Designing a minibinder against methylglyoxal synthase

An aspartate in a loop of bacterial methylglyoxal synthase marks this binding site, surrounded by charged and aromatic side chains from a 94-residue helical minibinder. All structures and changes in binding described here are computed, not measured.

Target sequence: MNIALVAHDNCKKDLVRWAREHVNELKGHRLTCTGTTGRLIDAALRELLGDESPSTPVECLKSGPLGGDQQMGSRIAEGRIDALIFFWDPMLAQPHDVDVKALLRISNLYNIPTACNVATANCLVSSPAFLQEHPQSTYDFSEYTERSLS

Starting binder: SSLLEEVLEIRQDMMRHLIENGGFNFYEFQDEVQEIADENGVDFELLFEKVAEFVYDTGPENFEDYEEFEEWFDENYERIEDNVEFFVDFLESQ

Folding the sequences together gives this model.
Amino acid sequence: MNIALVAHDNCKKDLVRWAREHVNELKGHRLTCTGTTGRLIDAALRELLGDESPSTPVECLKSGPLGGDQQMGSRIAEGRIDALIFFWDPMLAQPHDVDVKALLRISNLYNIPTACNVATANCLVSSPAFLQEHPQSTYDFSEYTERSLS
Amino acid sequence: SSLLEEVLEIRQDMMRHLIENGGFNFYEFQDEVQEIADENGVDFELLFEKVAEFVYDTGPENFEDYEEFEEWFDENYERIEDNVEFFVDFLESQ
């Protein structure tokens, strides 16, 4: 599977710690990250796995300021992301809700398993259903995709 | 005095500037971040990306003025500091 790991800046330590604690559940999958999160996770997992480290490194998309969230949303829409773990920061005075909403909305639209906190992420990677294929969408898009543009 | 303190300070300075001037131009601080990276012998691109990620994720537009941001920053200082320290440790190991 290809698992997306995304964190707001103040949540990156928590996400890296979670990834270290679940290295055995993660090591058989491809990982796609935005910004500096990918560098941090790749380094952390290689430290733990040593010679057992995957030959394919963590894929690092652009940071949020450079459009990384849009890159991730595009990949979800294309069926190239199988699960999303996204630790967003609830301690902001007003949530950065445009980017959070956009990523969560597209993930829900395409029915990928999504976790936004450690407890849910633990449940997700421990579930037998995590390895099961899910429909890419629970909605019929044929009305939208078959419209003529002429 | 330390890379940790410099990162916390430059992030605060960037937020003040962007809140007060209504901008999102991270590149105004590029030379200052380059100087910090050079003085500490660390990768500039990683350092700048990390500084920019904080500013982008926190969002200057979410605060009415710098005082409101400063209150939020003070309430969250320990968590913010822990995340910067974690990154600084990584950056210095590279």
């Amino acid at each position: 599977m290809n698992i997306a790991l995304v964190a707001h800046d103040n949540c990156k330590k928590d996400l890296v710690r979670w990834a270290r604690e679940h290295v055995n559940e993660l090591k058989g999958h491809r990982l796609t990250c935005t910004g500096t999160t990918g560098r941090l996770i790749d380094a952390a997992l290689r430290e733990l796995l040593g010679d057992e480290s995957p030959s394919t490194p963590v894929e690092c998309l652009k940071s949020g300021p450079l459009g990384g969230d849009q890159q991730m949303g595009s990949r979800i829409a294309e069926g190239r992301i199988d699960a999303l773990i996204f630790f967003w920061d609830p301690m902001l005075a007003q949530p950065h809700d445009v980017d959070v909403k956009a990523l969560l909305r597209i993930s829900n639209l395409y029915n990928i398993p999504t976790a936004c906190n450690v407890a849910t992420a633990n449940c997700l990677v421990s579930s037998p259903a995590f390895l099961q294929e899910h429909p890419q969408s629970t909605y019929d898009f044929s009305e939208y995709t078959e419209r003529s543009l002429s | 005095s330390s890379l940790l303190e410099e990162v916390l300070e430059i992030r605060q300075d960037m937020m003040r500037h962007l809140i007060e001037n209504g901008g999102f131009n991270f590149y105004e601080f590029q030379d200052e971040v380059q100087e910090i990276a050079d003085e500490n012998g660390v990768d500039f691109e990683l350092l700048f990306e990390k500084v920019a990620e904080f500013v982008y994720d926190t969002g200057p537009e979410n605060f009415e003025d710098y005082e409101e941001f400063e209150e939020w920053f003070d309430e969250n200082y320990e968590r913010i500091e822990d995340n910067v320290e974690f990154f600084v440790d990584f950056l210095e190991s590279q």

That aspartate is target D9, and it forms salt bridges with binder R11 and K50. The binder's third helix lies against it and the target loops around P65 and H96, while the fourth reaches from target M91 to L40. Each round mutates the reference, meaning the best binder so far.

Round 1. Problem: Do L46Y, Y56L and R79T together improve predicted binding?

Solution: No, they make it far worse. In the reference, L46 rests against target R39, Y56 covers target G64 and P65 and hydrogen-bonds to D99, and R79 pairs with target D89. The variant cannot be placed reliably, and no single mutation can be blamed.

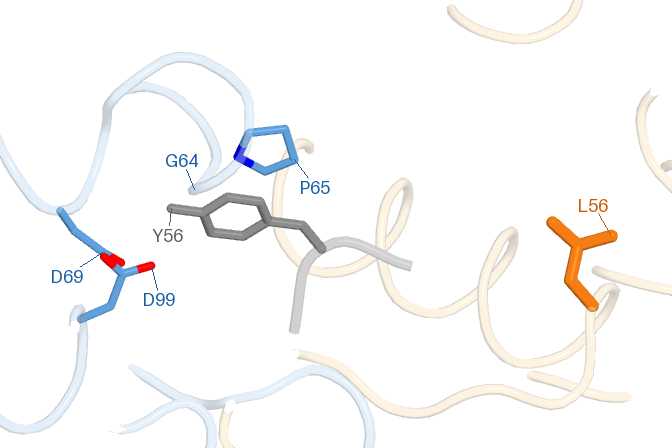
Y56L is overlaid on the reference pose near target G64, P65 and D99, with the old side chain gray, the new one orange and target residues blue. These views use one predicted model apiece and draw its polar contacts as dashes; the text counts only contacts that most of the models share.

Round 2. Problem: Could E49D cost the binder some of its grip?

Solution: Yes, the predicted grip loosens greatly. E49, on the third helix, fits against target G35, T36 and S63, whereas the variant finds no convincing pose. Aspartate keeps the charge but is one carbon shorter, so reach probably matters here.

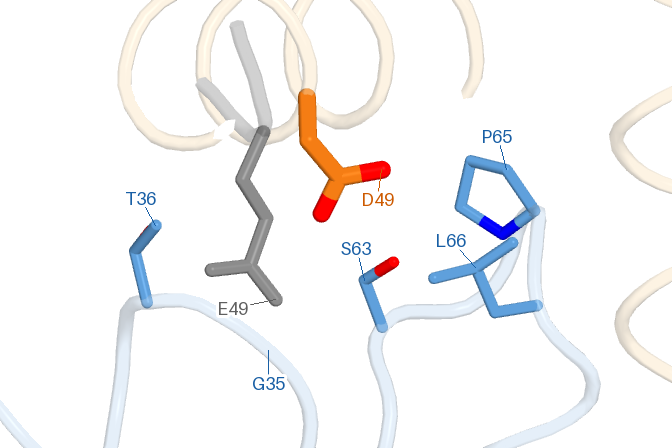
E49D is overlaid on the reference pose beside target G35, T36 and S63.

Round 3. Problem: Is the R11Q, E53R and F86R variant a gain, a loss or neutral for predicted binding?

Solution: Neutral, so the reference stays. Q11 gives up the salt bridge to target D9. Position 53 leaves target K12 and T36 for H8, D9 and P65, and position 86 trades packing against target K13, V16 and L40 for a salt bridge with D89. The binder shifts, and its D43 and E45 pair with target R39, perhaps offsetting the losses.

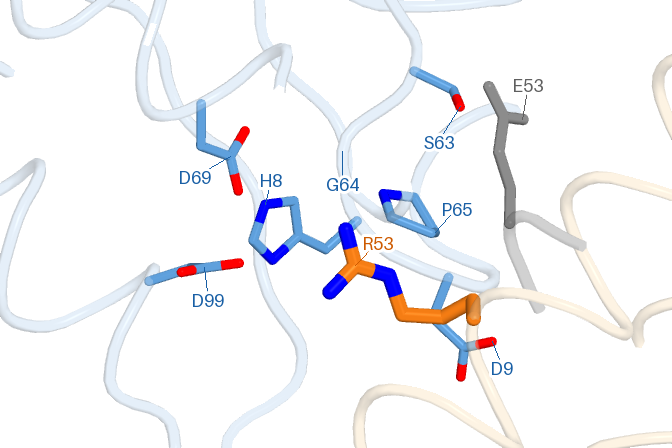
E53R is shown with target H8, D9 and P65.

Round 4. Problem: Do F63W, F86E and F87L weaken modelled binding?

Solution: Yes, severely. F63 has no stable target contact in the reference, but F86 lies against target K13, V16 and L40, and F87 against target T36. A carboxylate may suit that largely greasy patch poorly, though the mutations are not separated and no dependable pose emerges.

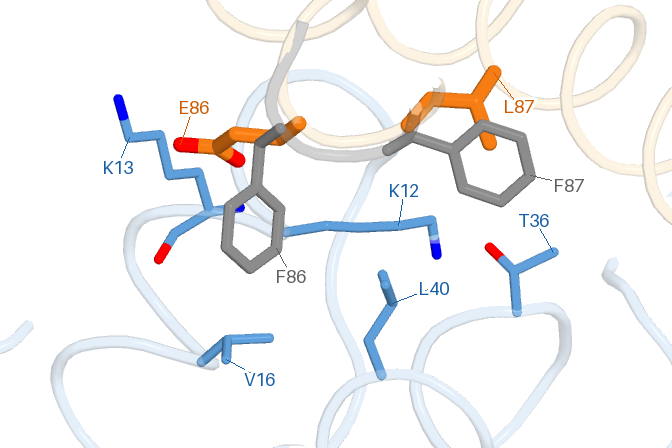
F86E and F87L are overlaid on the reference pose near target K13, V16, T36 and L40.

Round 5. Problem: Is binding impaired by F63L alone?

Solution: Yes, it is predicted to be badly impaired. The variant has no trustworthy pose, yet this loop phenylalanine makes no lasting contact with the target, so contacts do not explain the result. It may support the binder's own shape.

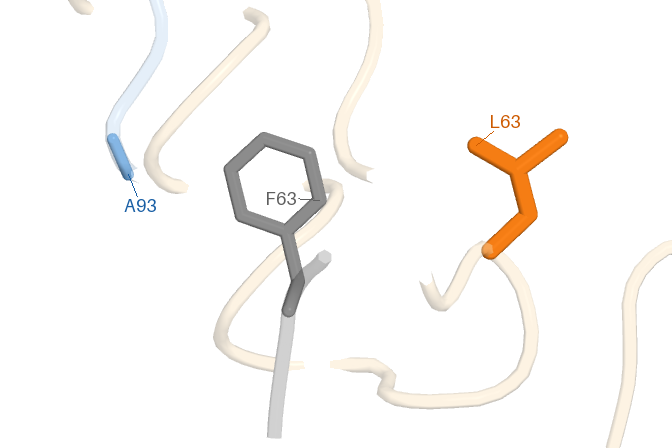
F63L is overlaid on the reference pose near target A93.

Round 6. Problem: Are F54M, D57N and F86D tolerated without loss of affinity?

Solution: No, much of the predicted affinity is lost. In the reference, F54 leans on target D9, while D57 touches target H8 and hydrogen-bonds to the D9 backbone. The variant alters these and again puts an acid at position 86. Its placement is uncertain, and any of these changes could contribute.

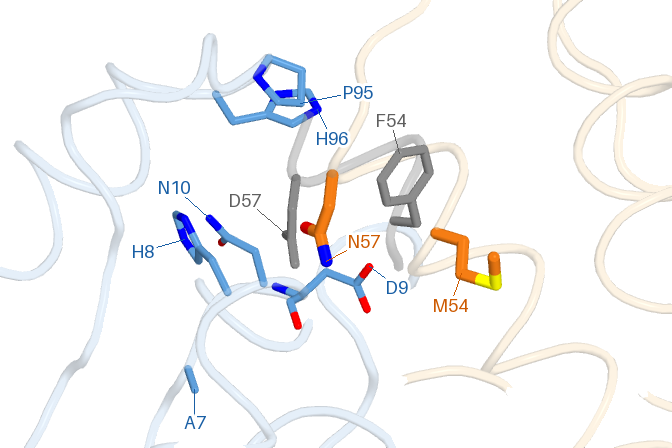
D57N and F54M are shown with target H8, D9, N10 and H96.

Round 7. Problem: Does E39R improve binding to the target?

Solution: Yes, predicted binding improves, and E39R joins the reference. Binder position 39, on the second helix, holds no steady contact before or after. Elsewhere, binder F63 and W72 settle against target A93. The benefit seems indirect, possibly from easing the binder's strong negative charge.

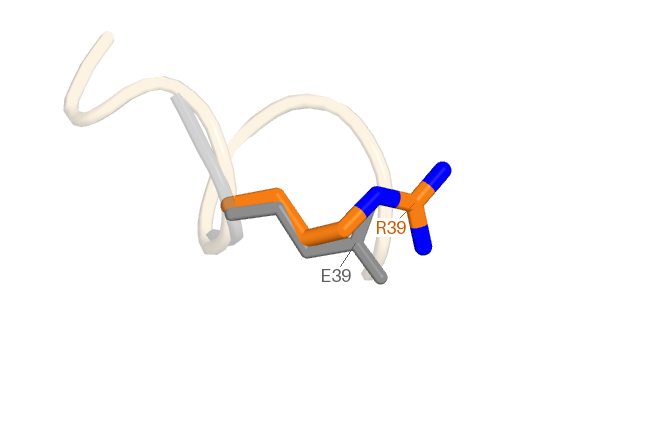
E39R is shown with no target residue close enough to draw.

Round 8. Problem: Could N83S loosen the binder's grip?

Solution: Yes, the modelled grip loosens sharply. N83, on the fourth helix, nestles against target N10 and hydrogen-bonds to the backbone of N10 and K13. Serine bonds to the target D9 backbone instead, and binder F87 loses touch with target T36. The longer amide apparently spans a gap that a hydroxyl cannot.

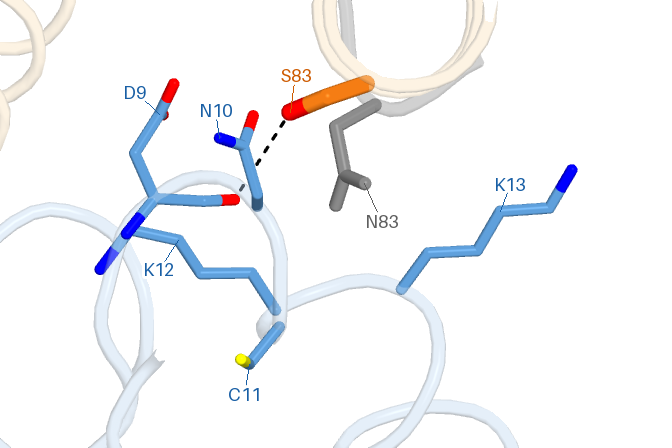
N83S is shown with target D9, N10 and K13.

Round 9. Problem: Do F26Y, K50N and E71R amount to a gain, a loss or no change in binding?

Solution: A predicted gain, and all three are carried forward. Y26 sits on target P65 as phenylalanine does, and position 71 still has no regular target partner. N50 replaces the packing and salt bridge at target D9 with a hydrogen bond. That is the clearest interface change, but this round cannot assign credit.

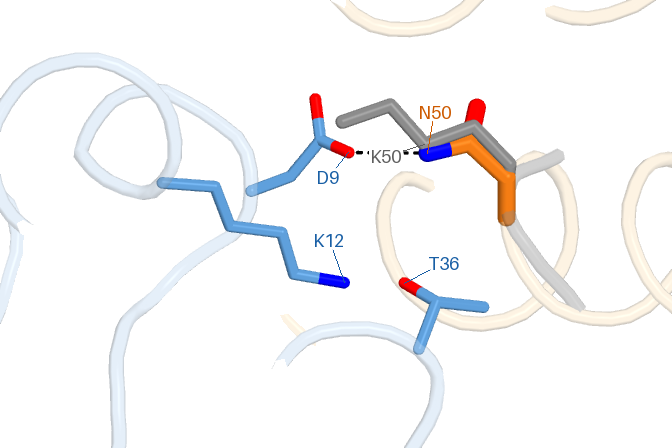
K50N is shown with target D9, K12 and T36.

Round 10. Problem: Do Y26W, A52W and N76V weaken binding?

Solution: Yes, the computed loss is large. Y26 rests on target P65, A52 grazes the same proline, and N76 brushes target M91. Two tryptophans might overcrowd the space around P65, although without a reliable pose this remains a guess.

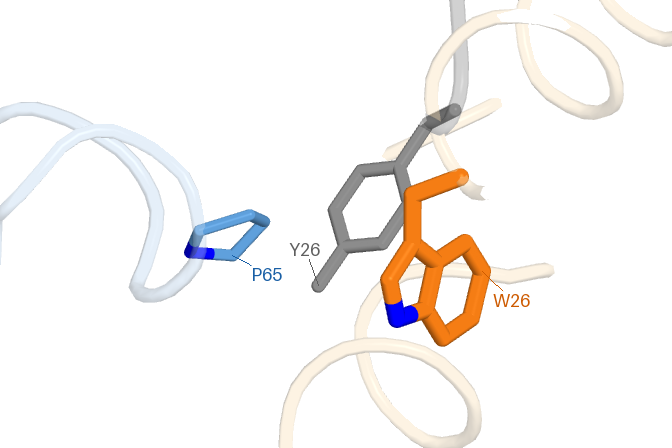
Y26W is overlaid on the reference pose beside target P65.

Round 11. Problem: Is predicted binding impaired by Y27F?

Solution: No, it is preserved, and the reference stands. Y27, on the second helix, only skims target L66, and phenylalanine makes no consistent contact. The hydroxyl appears dispensable.

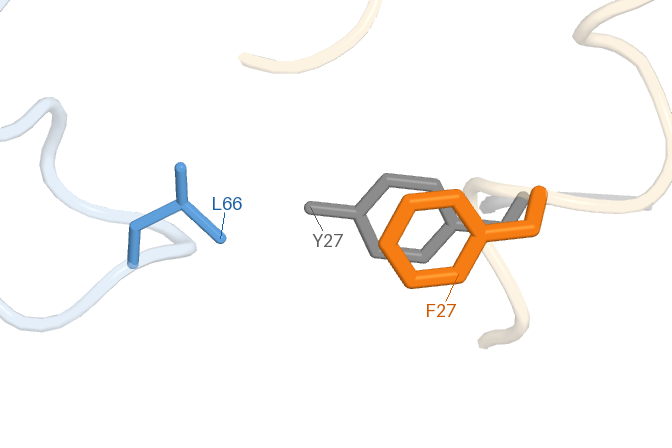
Y27F is shown with target L66.

Round 12. Problem: Can the binder take D57E, R79T and F86K without losing affinity?

Solution: No, expected affinity falls steeply. The mutations lengthen the acid beside target H8 and D9, remove the partner of target D89, and take the ring from target V16 and L40. No credible pose results, and their separate effects are unknown.

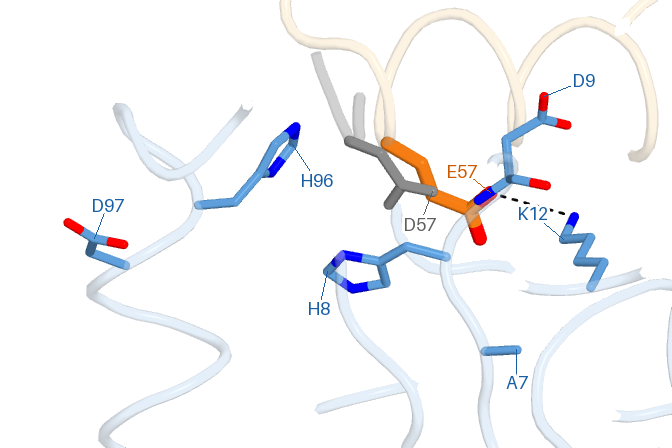
D57E is shown with target H8, D9, H96 and D97.

Round 13. Problem: Does F54W improve modelled binding?

Solution: No, it is roughly neutral and is not kept. Tryptophan preserves the packing against target D9 and adds a hydrogen bond to target N10. That bond may merely replace one with water.

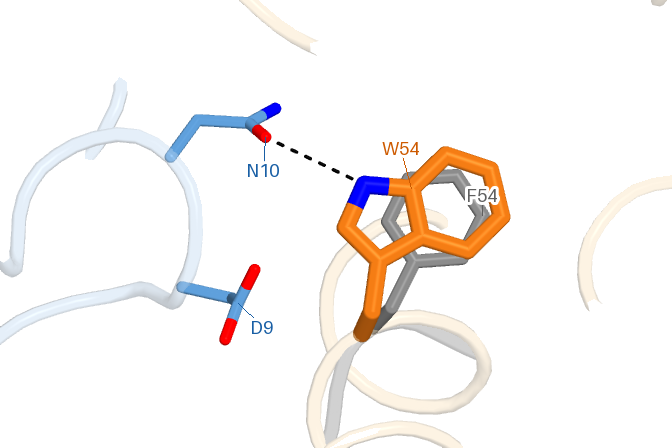
F54W is shown with target D9 and N10.

Round 14. Problem: Could N76M cost the binder some grip?

Solution: No, the predicted grip stays as before, as does the reference. Asparagine scarcely reaches target M91, while methionine packs against it. The contact suits two nonpolar side chains but seems to add little.

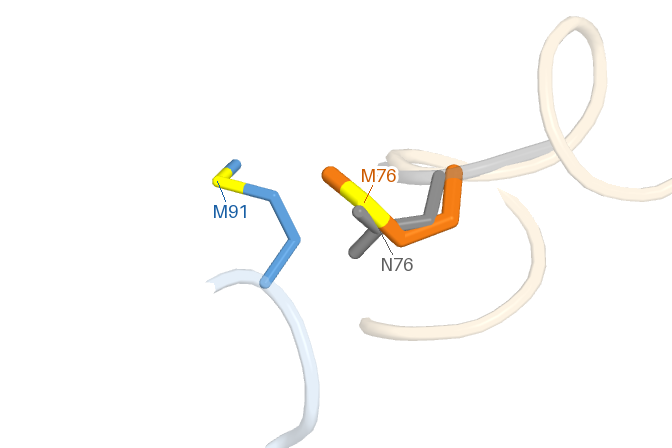
N76M is shown with target M91.

Round 15. Problem: Should W72V be labelled a gain, a loss or neutral for binding?

Solution: Neutral in the prediction, so W72 stays. Valine still touches target L92 but cannot make tryptophan's hydrogen bond to the target M91 backbone. Binder T58 now meets target L92 and binder Y56 bonds to target D69, which may compensate.

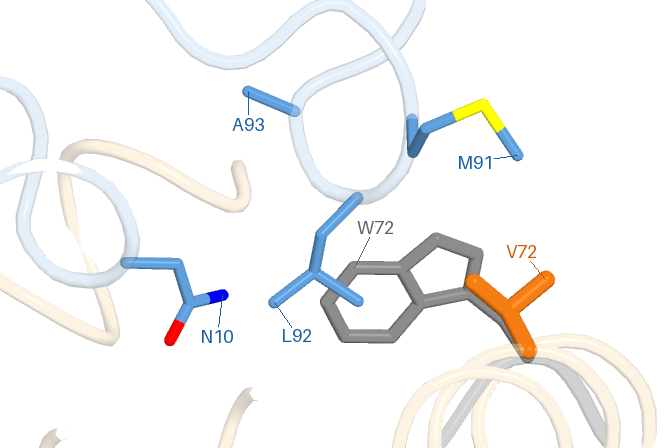
W72V is shown with target M91, L92 and A93.

Round 16. Problem: Do L46V, A52G and R79F weaken predicted binding?

Solution: Yes, they do. V46 still meets target R39, and G52 stays at the fringe of target P65. F79, however, gives up target D89 and M91 for a glancing touch on N10, and binder N50 loses its bond to target D9. The missing salt bridge is a plausible cause, though glycine may also destabilize the third helix.

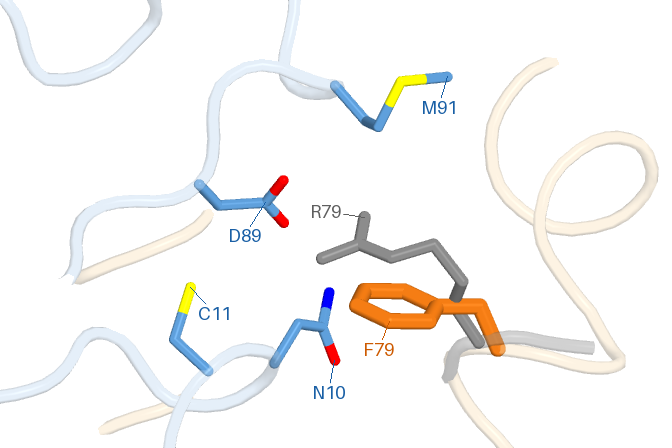
R79F is shown with target N10, D89 and M91.

Round 17. Problem: Is binding impaired by D57K?

Solution: Yes, computed binding is impaired. Lysine stays against target H8 and gains salt bridges with target D69 and D99, but loses the hydrogen bond to the D9 backbone. Binder E53 also stops packing against target T36. The short backbone-binding acid seems worth more than the new charge pairs.

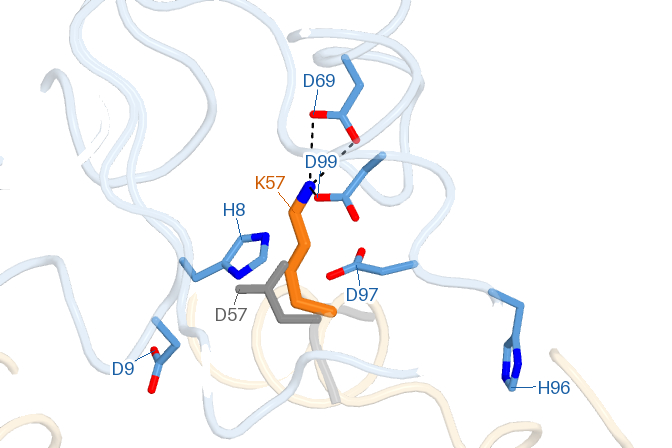
D57K is shown with target H8, D9, D69 and D99.

Round 18. Problem: Are R16K, Y26F and R71E tolerated without loss of affinity?

Solution: Yes, predicted affinity is about unchanged, and the reference is retained. Binder positions 16 and 71 have no persistent target contacts, and either ring at 26 covers target P65. Since two mutations from round 9 are undone at no clear cost, K50N probably accounts for that gain, although R16K keeps this from being a clean test.

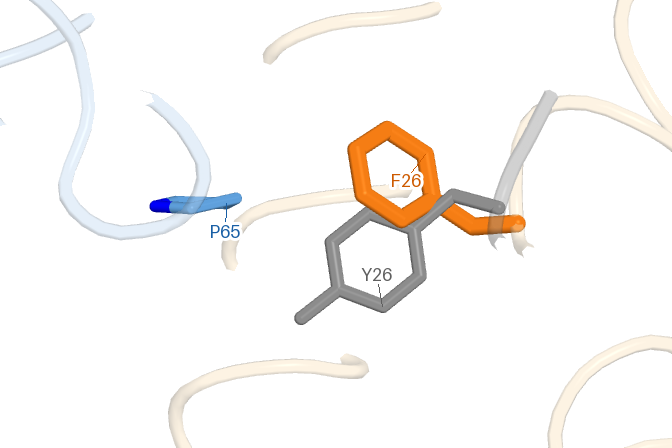
Y26F is shown with target P65.

The best design overall comes from round 9 and carries F26Y, E39R, K50N and E71R. It is predicted to bind far better than the start, with a confidently modelled interface.

Final binder: SSLLEEVLEIRQDMMRHLIENGGFNYYEFQDEVQEIADRNGVDFELLFENVAEFVYDTGPENFEDYEEFERWFDENYERIEDNVEFFVDFLESQ

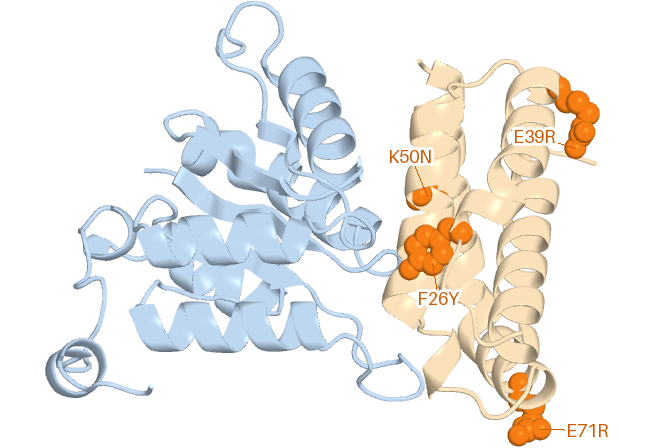
The whole final complex is shown with the target pale blue, the binder pale orange and side chains that differ from the start as orange spheres.

On the binder's third helix, the predictions favor polar side chains of particular lengths: glutamate at 49 against target G35, T36 and S63, aspartate at 57 on the target D9 backbone, and probably asparagine at 50 bonding to D9. On the fourth helix, they favor asparagine at 83 for the backbone of target N10 and K13. They also prefer phenylalanine to leucine at loop position 63, and arginine to glutamate at binder position 39, which has no steady target contact.

Combined mutations give less certain support to tyrosine at 56 by target P65, arginine at 79 opposite target D89, and phenylalanines at 86 and 87 over the patch around target L40. Binder positions 27, 54, 72 and 76 each accept a substitution with little predicted effect.

The predictions argue against shortening 49 or 83 or reversing the charge at 57, and more tentatively against crowding target P65 or placing a charge at 86, where only arginine is tolerated, in a shifted pose with other mutations. Overall, they favor preserving the fit around target D9, N10 and T36 over simply adding contacts.